The target is a YCII-related domain-containing protein from Actinomycetes. The site is a helical surface where acidic side chains sit beside a hydrophobic patch, and the binder is a nanobody.

Target sequence: MPTYLVTQALTGPQWDPGTPLEEQTDWAAHLDFVTGLAERGVMLLAGPLAGGRLILQVVEAESEDAVRAIVGADPWNDSHLRTTSVQEWILRVDHRRTSSA

Starting nanobody: QVQLVESGGGSVQAGGSLRLSCAASGYTYSIYAMAWFRQAPGKGDERVAVIFTKPGTINYADSVKGRFTISQDNAKNTVYLQMNSLKPEDTALYYCASLVKRNGVYRYENWGQGTQVTVSS

The two are predicted to dock like this:
Amino acid sequence: MPTYLVTQALTGPQWDPGTPLEEQTDWAAHLDFVTGLAERGVMLLAGPLAGGRLILQVVEAESEDAVRAIVGADPWNDSHLRTTSVQEWILRVDHRRTSSA
Amino acid sequence: QVQLVESGGGSVQAGGSLRLSCAASGYTYSIYAMAWFRQAPGKGDERVAVIFTKPGTINYADSVKGRFTISQDNAKNTVYLQMNSLKPEDTALYYCASLVKRNGVYRYENWGQGTQVTVSS
């Protein structure tokens, strides 16, 4: 299963830059979406880059189109997030997944 | 150490109702949500319902919307799943888990052992 690196900008008509991430509208629905994907093994890592307006996600999917469909289902899509890139990530070292061998 | 114990499972005919309980002990301040999952034979795990402790936001899987209701008591130590209009496809092992934020990371932990629900046609 290919691994993709997804970059998203925190932006949109409902995004409030003066408000902490966890206090934005629909935060619980967004968190539920992301943690649900994590429980299915689809989203391996997700979180904001330090000090920035960017979210980085590591997603396993069959194709770029599949990744875009997955992240497009986020309740925050377009309202709080815009996907700026989806790139296949060729892993060489994966210390965090000790069971992947 | 949080421990979760499910109860209320059993056998019921299609169209029937059951109420599941998930009792928690050893709670910490890092609990963000309680969720019900189910595992049916030949299918992957499905997250059925979730209730967030703040601000009390609730979400359901599409497969159960309008039929299942998640709730918690005022002390927030017990979470319930009211299952109405049950169908044979609802047959599964139902278990609960807590969503925690540990070292800044959100993940489900403290999985219960589950309670079996069987719906006959």
């Amino acid at each position: 299963m290919p691994t993709y690196l997804v970059t998203q900008a925190l932006t949109g008509p409902q995004w409030d830059p003066g408000t902490p991430l966890e206090e934005q509208t629909d935060w619980a629905a967004h968190l539920d979406f992301v943690t649900g994907l994590a429980e299915r093994g689809v989203m391996l890592l997700a979180g904001p880059l330090a000090g920035g307006r960017l979210i980085l996600q590591v997603v396993e999917a069959e194709s770029e189109d599949a990744v875009r469909a997955i992240v497009g289902a986020d309740p925050w899509n377009d309202s709080h997030l815009r996907t700026t890139s989806v790139q296949e990530w060729i892993l060489r070292v994966d210390h965090r997944r000790t069971s992947s061998a | 150490q949080v421990q979760l114990v499910e109860s209320g499972g059993g056998s019921v005919q299609a169209g029937g109702s059951l109420r599941l309980s998930c009792a928690a002990s050893g709670y910490t301040y890092s609990i963000y949500a309680m969720a019900w999952f189910r595992q049916a034979p030949g299918k992957g795990d499905e997250r059925v319902a979730v209730i967030f402790t703040k601000p009390g936001t609730i979400n359901y899987a599409d497969s159960v919307k309008g039929r299942f209701t998640i709730s918690q008591d005022n002390a927030k130590n017990t979470v319930y799943l009211q299952m109405n209009s049950l169908k044979p496809e609802d047959t599964a092992l139902y278990y609960c888990a807590s969503l925690v934020k540990r070292n800044g990371v959100y993940r489900y932990e403290n999985w219960g052992q589950g309670t079996q629900v069987t719906v006959s046609s």

Residues are numbered sequentially along each chain, not by an antibody scheme. At the start, the binder's CDR2 lies over target A28, L31 and D32, its CDR3 reaches E22, W27, L31, T35 and E39, and its framework meets D32, T35 and E39. All structures and binding changes here are computed, not measured in a lab. Each mutant is made from, and compared with, the best design so far.

Problem: In CDR3, binder L99 rests against target L31 and T35, while binder Y106 hydrogen-bonds to target E22 and touches W27 and L31. What would you expect L99T/Y106E to do to binding?

Solution: Probably weaken it greatly, so both edits are dropped. The mutant has no reliable modelled placement. It loses hydrophobic surface and brings a negative charge near target E22, but the two edits cannot be judged separately.

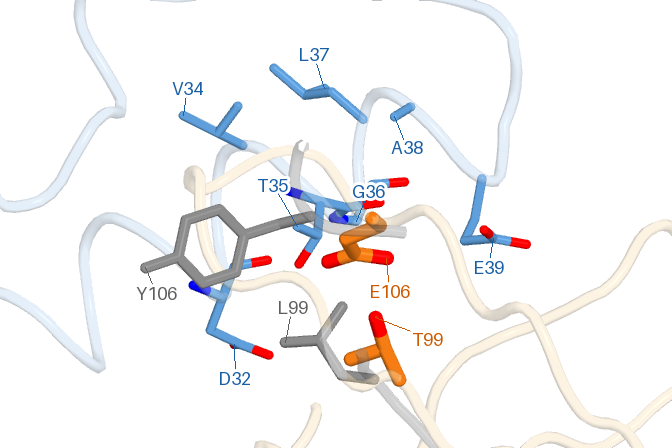
L99T/Y106E is laid onto the earlier design's pose near target D32, T35 and E39, with old side chains gray, new ones orange and target residues blue. Dashes in these pictures mark polar contacts in a single prediction; some don't hold up in repeat predictions, and the text doesn't count them.

Problem: Binder L99 contacts target L31 and T35. Is predicted binding gained or reduced with L99V alone?

Solution: Reduced, by a lot, and leucine stays. The binding position becomes uncertain. Valine is also hydrophobic, but it is shorter and branches closer to the backbone, so it may not fit the same space.

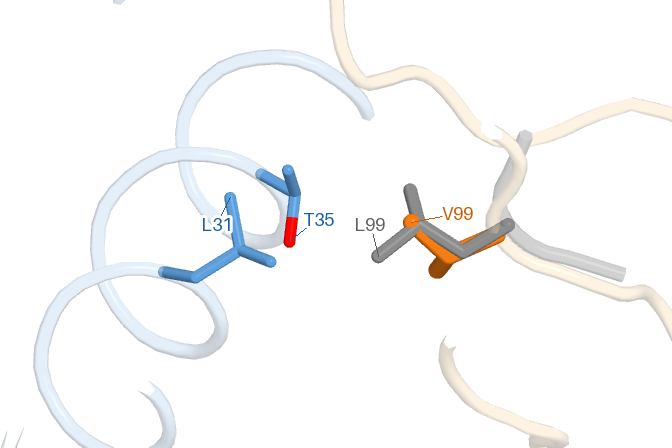
L99V is shown with target L31 and T35.

Problem: In CDR2, binder P55 has no lasting target contact and T57 touches target A28. Up, down or flat: where does P55T/T57V send predicted binding?

Solution: Up, and this becomes the best design so far. T55 makes no consistent contact, while V57 still meets target A28. Replacing a hydroxyl with a methyl may suit alanine's nonpolar surface, and removing proline may relax the loop. Neither edit can claim the gain alone.

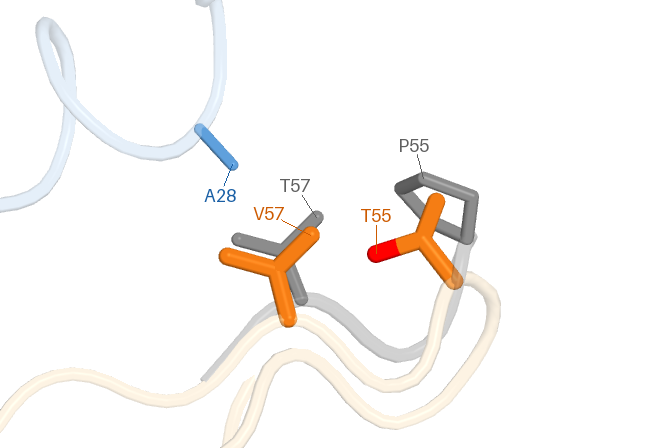
P55T/T57V is shown with target A28.

Problem: Binder Y108, in CDR3, lies against target E39. How does Y108V bind in the model, compared with the best design so far?

Solution: Much more weakly, so it is discarded. No dependable arrangement of the complex emerges. Valine probably cannot replace the long, flat side chain that tyrosine lays against the glutamate.

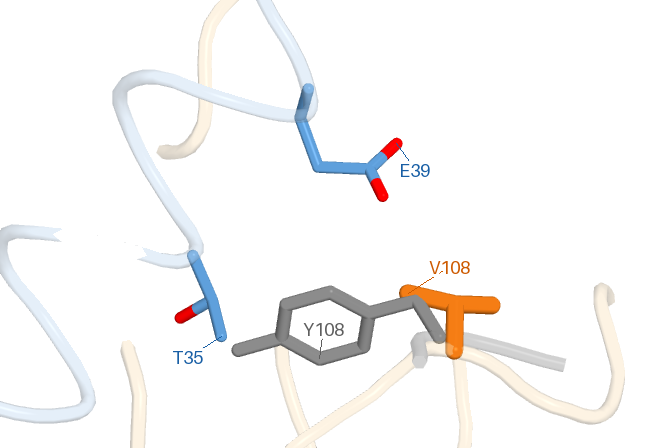
Y108V is overlaid on the earlier design's pose beside target T35 and E39.

Problem: Y108F alters the same binder residue next to target E39. Does predicted binding get worse or better?

Solution: Much worse, most likely, and tyrosine is retained. F108 still touches target E39, so the contacts do not explain the drop. Only the hydroxyl is missing, which suggests that it matters, although no hydrogen bond from it to the target is seen.

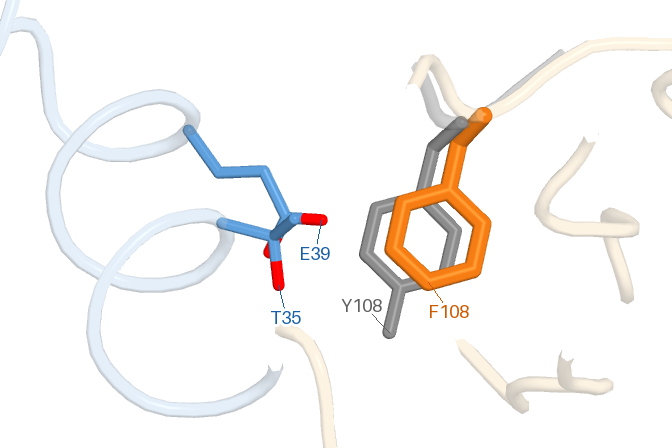
Y108F appears alongside target T35 and E39.

Problem: Binder F52, in CDR2, covers target A28, L31 and D32. Binder Y106 meets target E22, W27 and L31. What would you expect from F52R/Y106M?

Solution: Probably far weaker binding, and neither edit is kept. The nanobody cannot be placed with confidence. Arginine might seem a good partner for target D32, but the mutant removes two aromatic rings around L31. Either edit, or both, could be responsible.

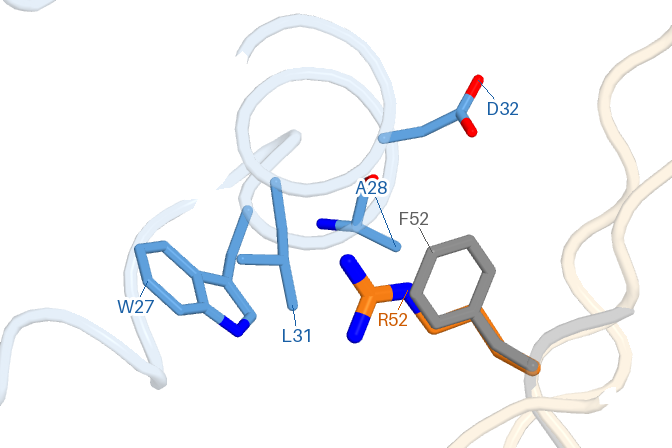
F52R is laid onto the earlier design's pose with target W27, A28, L31 and D32.

Problem: Binder K101, in CDR3, forms a salt bridge with target E22. Is modelled binding gained or reduced with K101Y?

Solution: Sharply reduced, so the edit is rejected. Y101 has no stable target contact, and binder N59 loses its hydrogen bond and packing with target D32. The missing salt bridge need not be the cause: with a distant contact also disturbed, the bulky ring may be shifting how the nanobody sits.

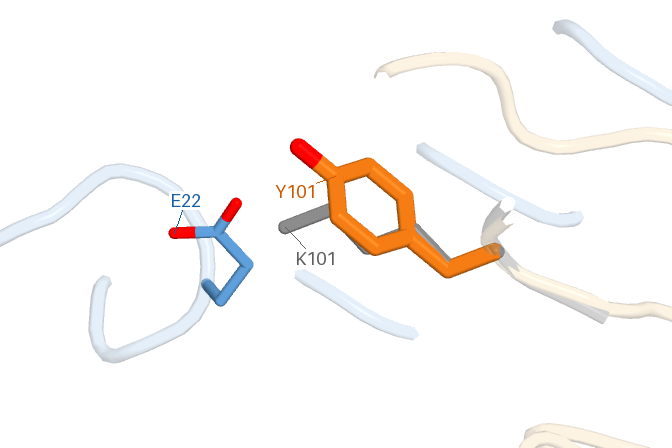
K101Y is shown with target E22.

Problem: Binder Y106 hydrogen-bonds to target E22 and leans on W27 and L31. Is predicted binding up, down or flat with Y106F?

Solution: About flat, and the best design so far keeps its tyrosine. F106 touches target E22, W27 and L31 without the hydrogen bond. The ring's hydrophobic packing therefore appears to do most of the work here.

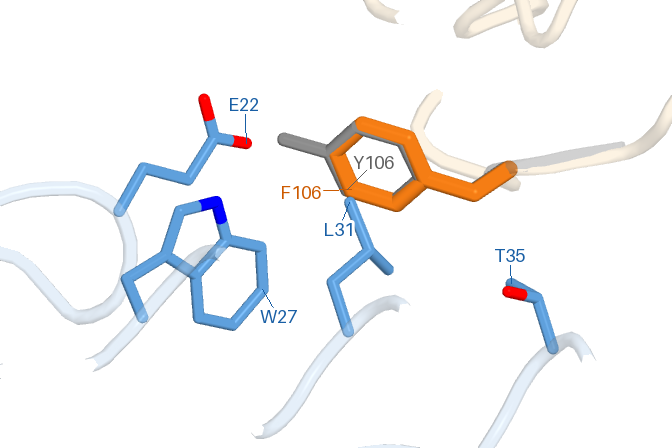
Y106F sits among target E22, W27, L31 and T35.

Problem: Binder N59, in CDR2, lies against target D32 and hydrogen-bonds to it. How does the modelled binding of N59K compare with the best design so far?

Solution: It is far weaker, and asparagine stays. The complex has no trustworthy geometry. Lysine complements aspartate in charge, but it may be too long for a spot that a short amide fits, and binder R47 already supplies a positive charge nearby.

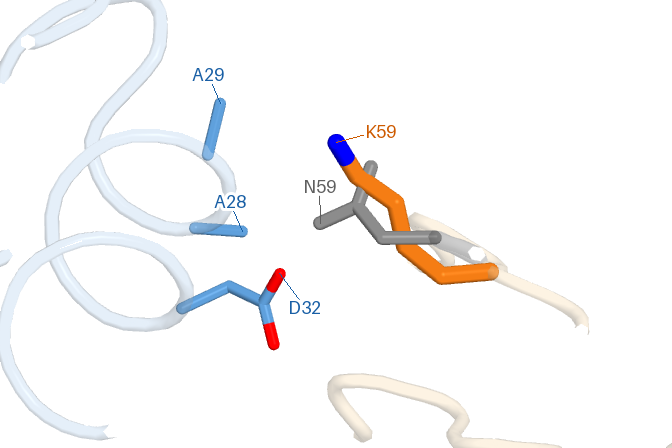
N59K is shown with target A28, A29 and D32.

Problem: Binder F52 touches target A28, L31 and D32, and binder Y108 touches target E39. Is binding predicted to get worse or better with F52Y/Y108W?

Solution: Worse, by a wide margin, so both edits are set aside. The docking becomes uncertain. Both positions stay aromatic but grow, which could crowd the interface, though this mutant cannot show which edit is at fault.

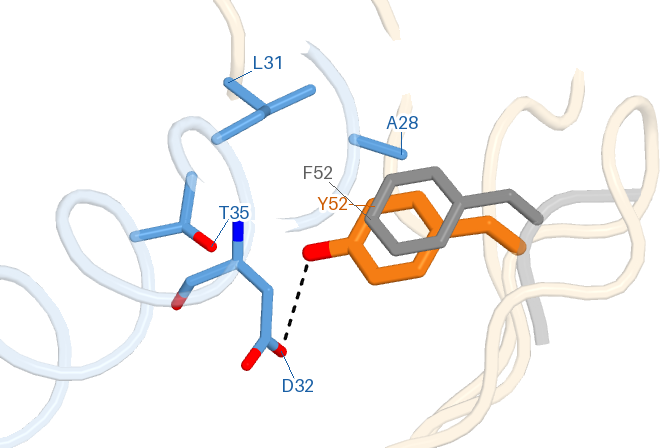
F52Y is drawn with target A28, L31, D32 and T35.

Problem: Binder Y108 rests on target E39. What would you expect Y108G to do to binding strength?

Solution: Probably lower it severely, and the edit is dropped. The model finds no convincing placement. Glycine removes the side chain and may loosen CDR3. Together with the valine and phenylalanine mutants, this suggests a need for the whole tyrosine.

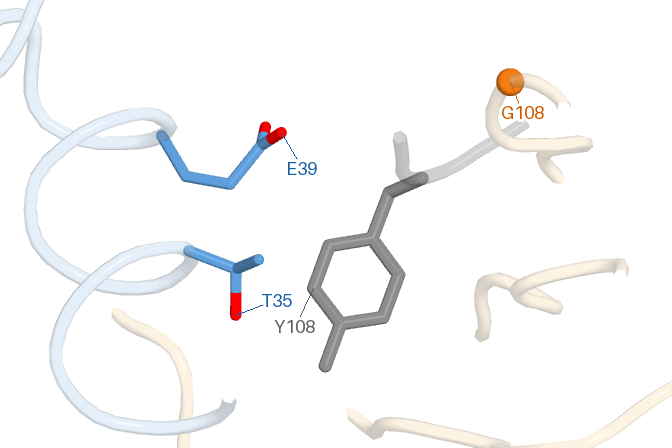
Y108G is overlaid on the earlier design's pose near target T35 and E39.

Problem: Binder F52 lies over target A28, L31 and D32. Is predicted binding gained or reduced with F52N?

Solution: Greatly reduced, so phenylalanine remains. No reliable binding position is found. A small polar amide is probably a poor substitute for a nonpolar ring over alanine and leucine, and this time the loss belongs to position 52 alone.

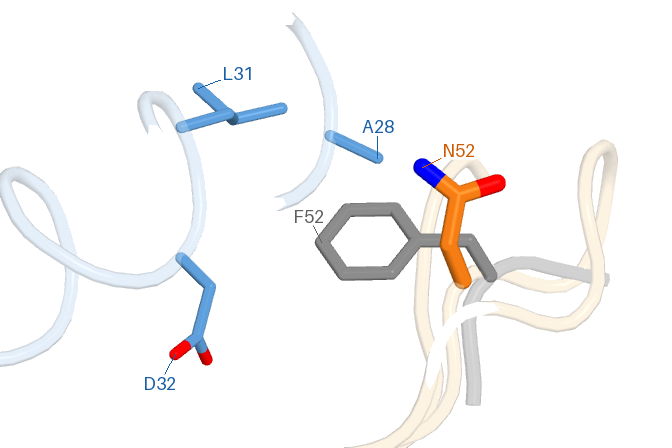
F52N is shown with target A28, L31 and D32.

Problem: Binder Y32, in CDR1, has no regular target contact, and binder Y108 meets target E39. Does Y32G/Y108F move predicted binding up, down or not at all?

Solution: Far down, and the pair is discarded. G32 makes no lasting contact, F108 still touches target E39, and binder R47 gains a hydrogen bond to target T35. The contacts do not account for the loss. Y108F is already costly alone, so little can be concluded about Y32G.

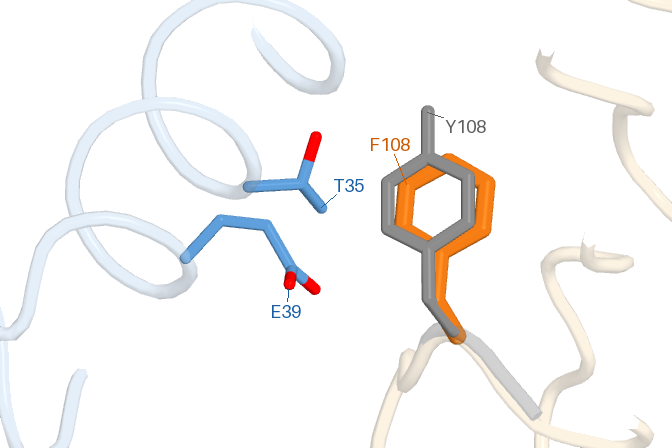
Y108F is drawn beside target T35 and E39.

Problem: Binder I58, in CDR2, makes no sustained contact with the target. How does I58T bind in the model, relative to the best design so far?

Solution: More tightly, and the edit is carried forward with P55T/T57V. T58 has no consistent target contact either, but binder V50 now touches target D32. The effect is probably indirect, perhaps an adjustment of the strand between the contacting residues V57 and N59.

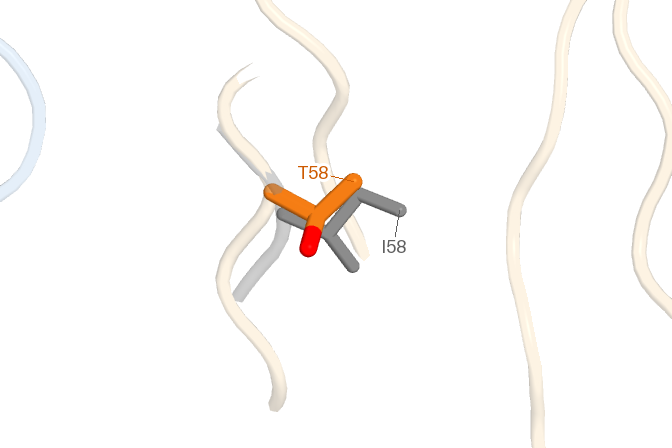
I58T is shown with no target residue close enough to be drawn.

Problem: Binder Y106 now touches target E22, W27 and L31 and still hydrogen-bonds to E22. Does predicted binding get worse or better with Y106H?

Solution: Much worse, most likely, so tyrosine stays. The nanobody's position is no longer well defined. Since phenylalanine is tolerated, histidine's ring is probably too small or too polar for target W27 and L31.

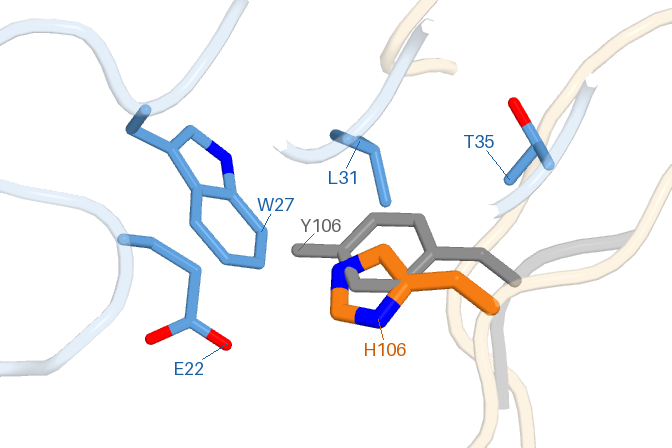
Y106H is shown among target E22, W27, L31 and T35.

Problem: In the best design so far, binder L99 touches target L31. What would you expect L99F to do to binding?

Solution: Probably weaken it a great deal, and the edit is not kept. The model cannot settle on a bound arrangement. With both the smaller valine and the larger phenylalanine faring badly, this position seems to depend on shape as well as hydrophobicity.

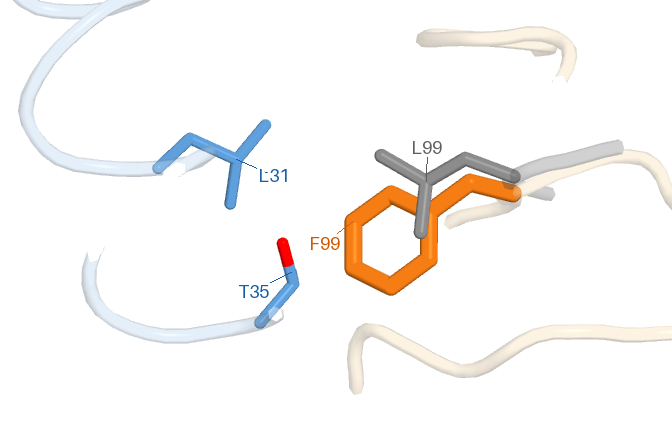
L99F appears with target L31 and T35.

Problem: Binder K101 still forms its salt bridge with target E22. Is predicted binding gained or reduced with K101H?

Solution: Gained, and the edit joins the best design so far. H101 makes no persistent target contact. Binder L99 regains target T35, while binder F52 stops touching target D32 and binder Y106 no longer rests against target E22. The salt bridge thus appears dispensable. Histidine may let CDR3 settle in a way the larger tyrosine does not, but the contacts give no clear explanation.

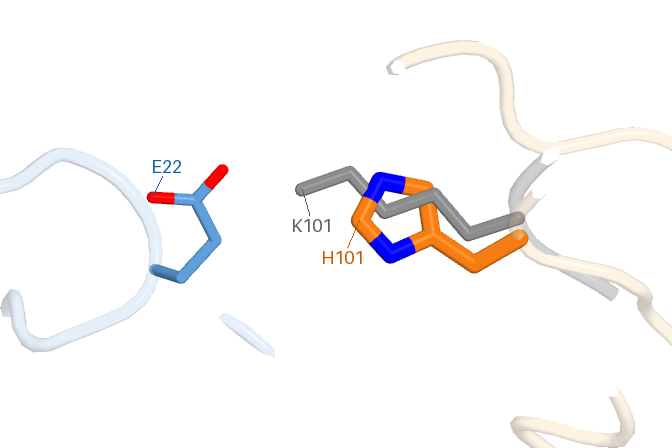
K101H is shown with target E22.

The best design overall carries P55T/T57V/I58T/K101H. Its predicted binding is far better than that of the start, and its modelled interface is moderately confident.

Final nanobody: QVQLVESGGGSVQAGGSLRLSCAASGYTYSIYAMAWFRQAPGKGDERVAVIFTKTGVTNYADSVKGRFTISQDNAKNTVYLQMNSLKPEDTALYYCASLVHRNGVYRYENWGQGTQVTVSS

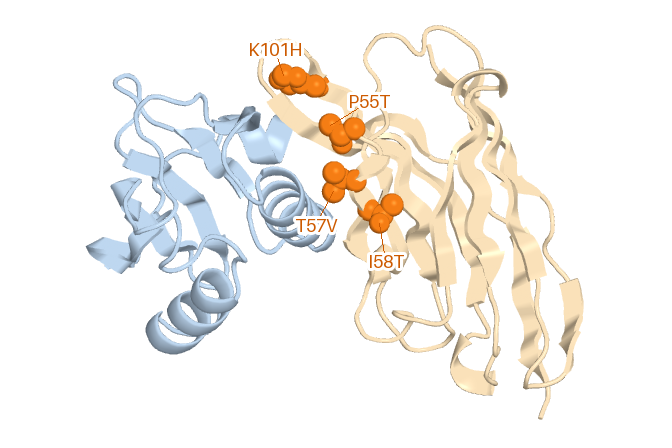
The whole final complex is shown with the target pale blue, the binder pale orange and the side chains that differ from the start as orange spheres.

The predictions favor closely fitted nonpolar side chains over target W27, A28, L31 and T35. On the binder, that means phenylalanine at 52, leucine at 99, and tyrosine or phenylalanine at 106. V57 also covers target A28, though its benefit is seen only together with P55T. In the final model, binder Y32 hydrogen-bonds to target W27 and touches L31.

At target D32, the favored design offers a short hydrogen-bonding amide from binder N59, a salt bridge from R47 and packing from V50. At target E39, the predictions favor tyrosine at binder position 108, hydroxyl included, accompanied by framework F37 and W111. The framework contacts are not tested by any edit.

The predictions argue against resizing binder L99, putting small polar residues at 52 or 106, replacing Y108, or placing tyrosine at 101. Opposite charge is no guarantee either: lysine at 59 fares badly beside target D32, and histidine at 101 outperforms a lysine paired with target E22. The modelled gains come from modest edits beside the main contacts, including threonine at 58 and histidine at 101, neither of which steadily touches the target.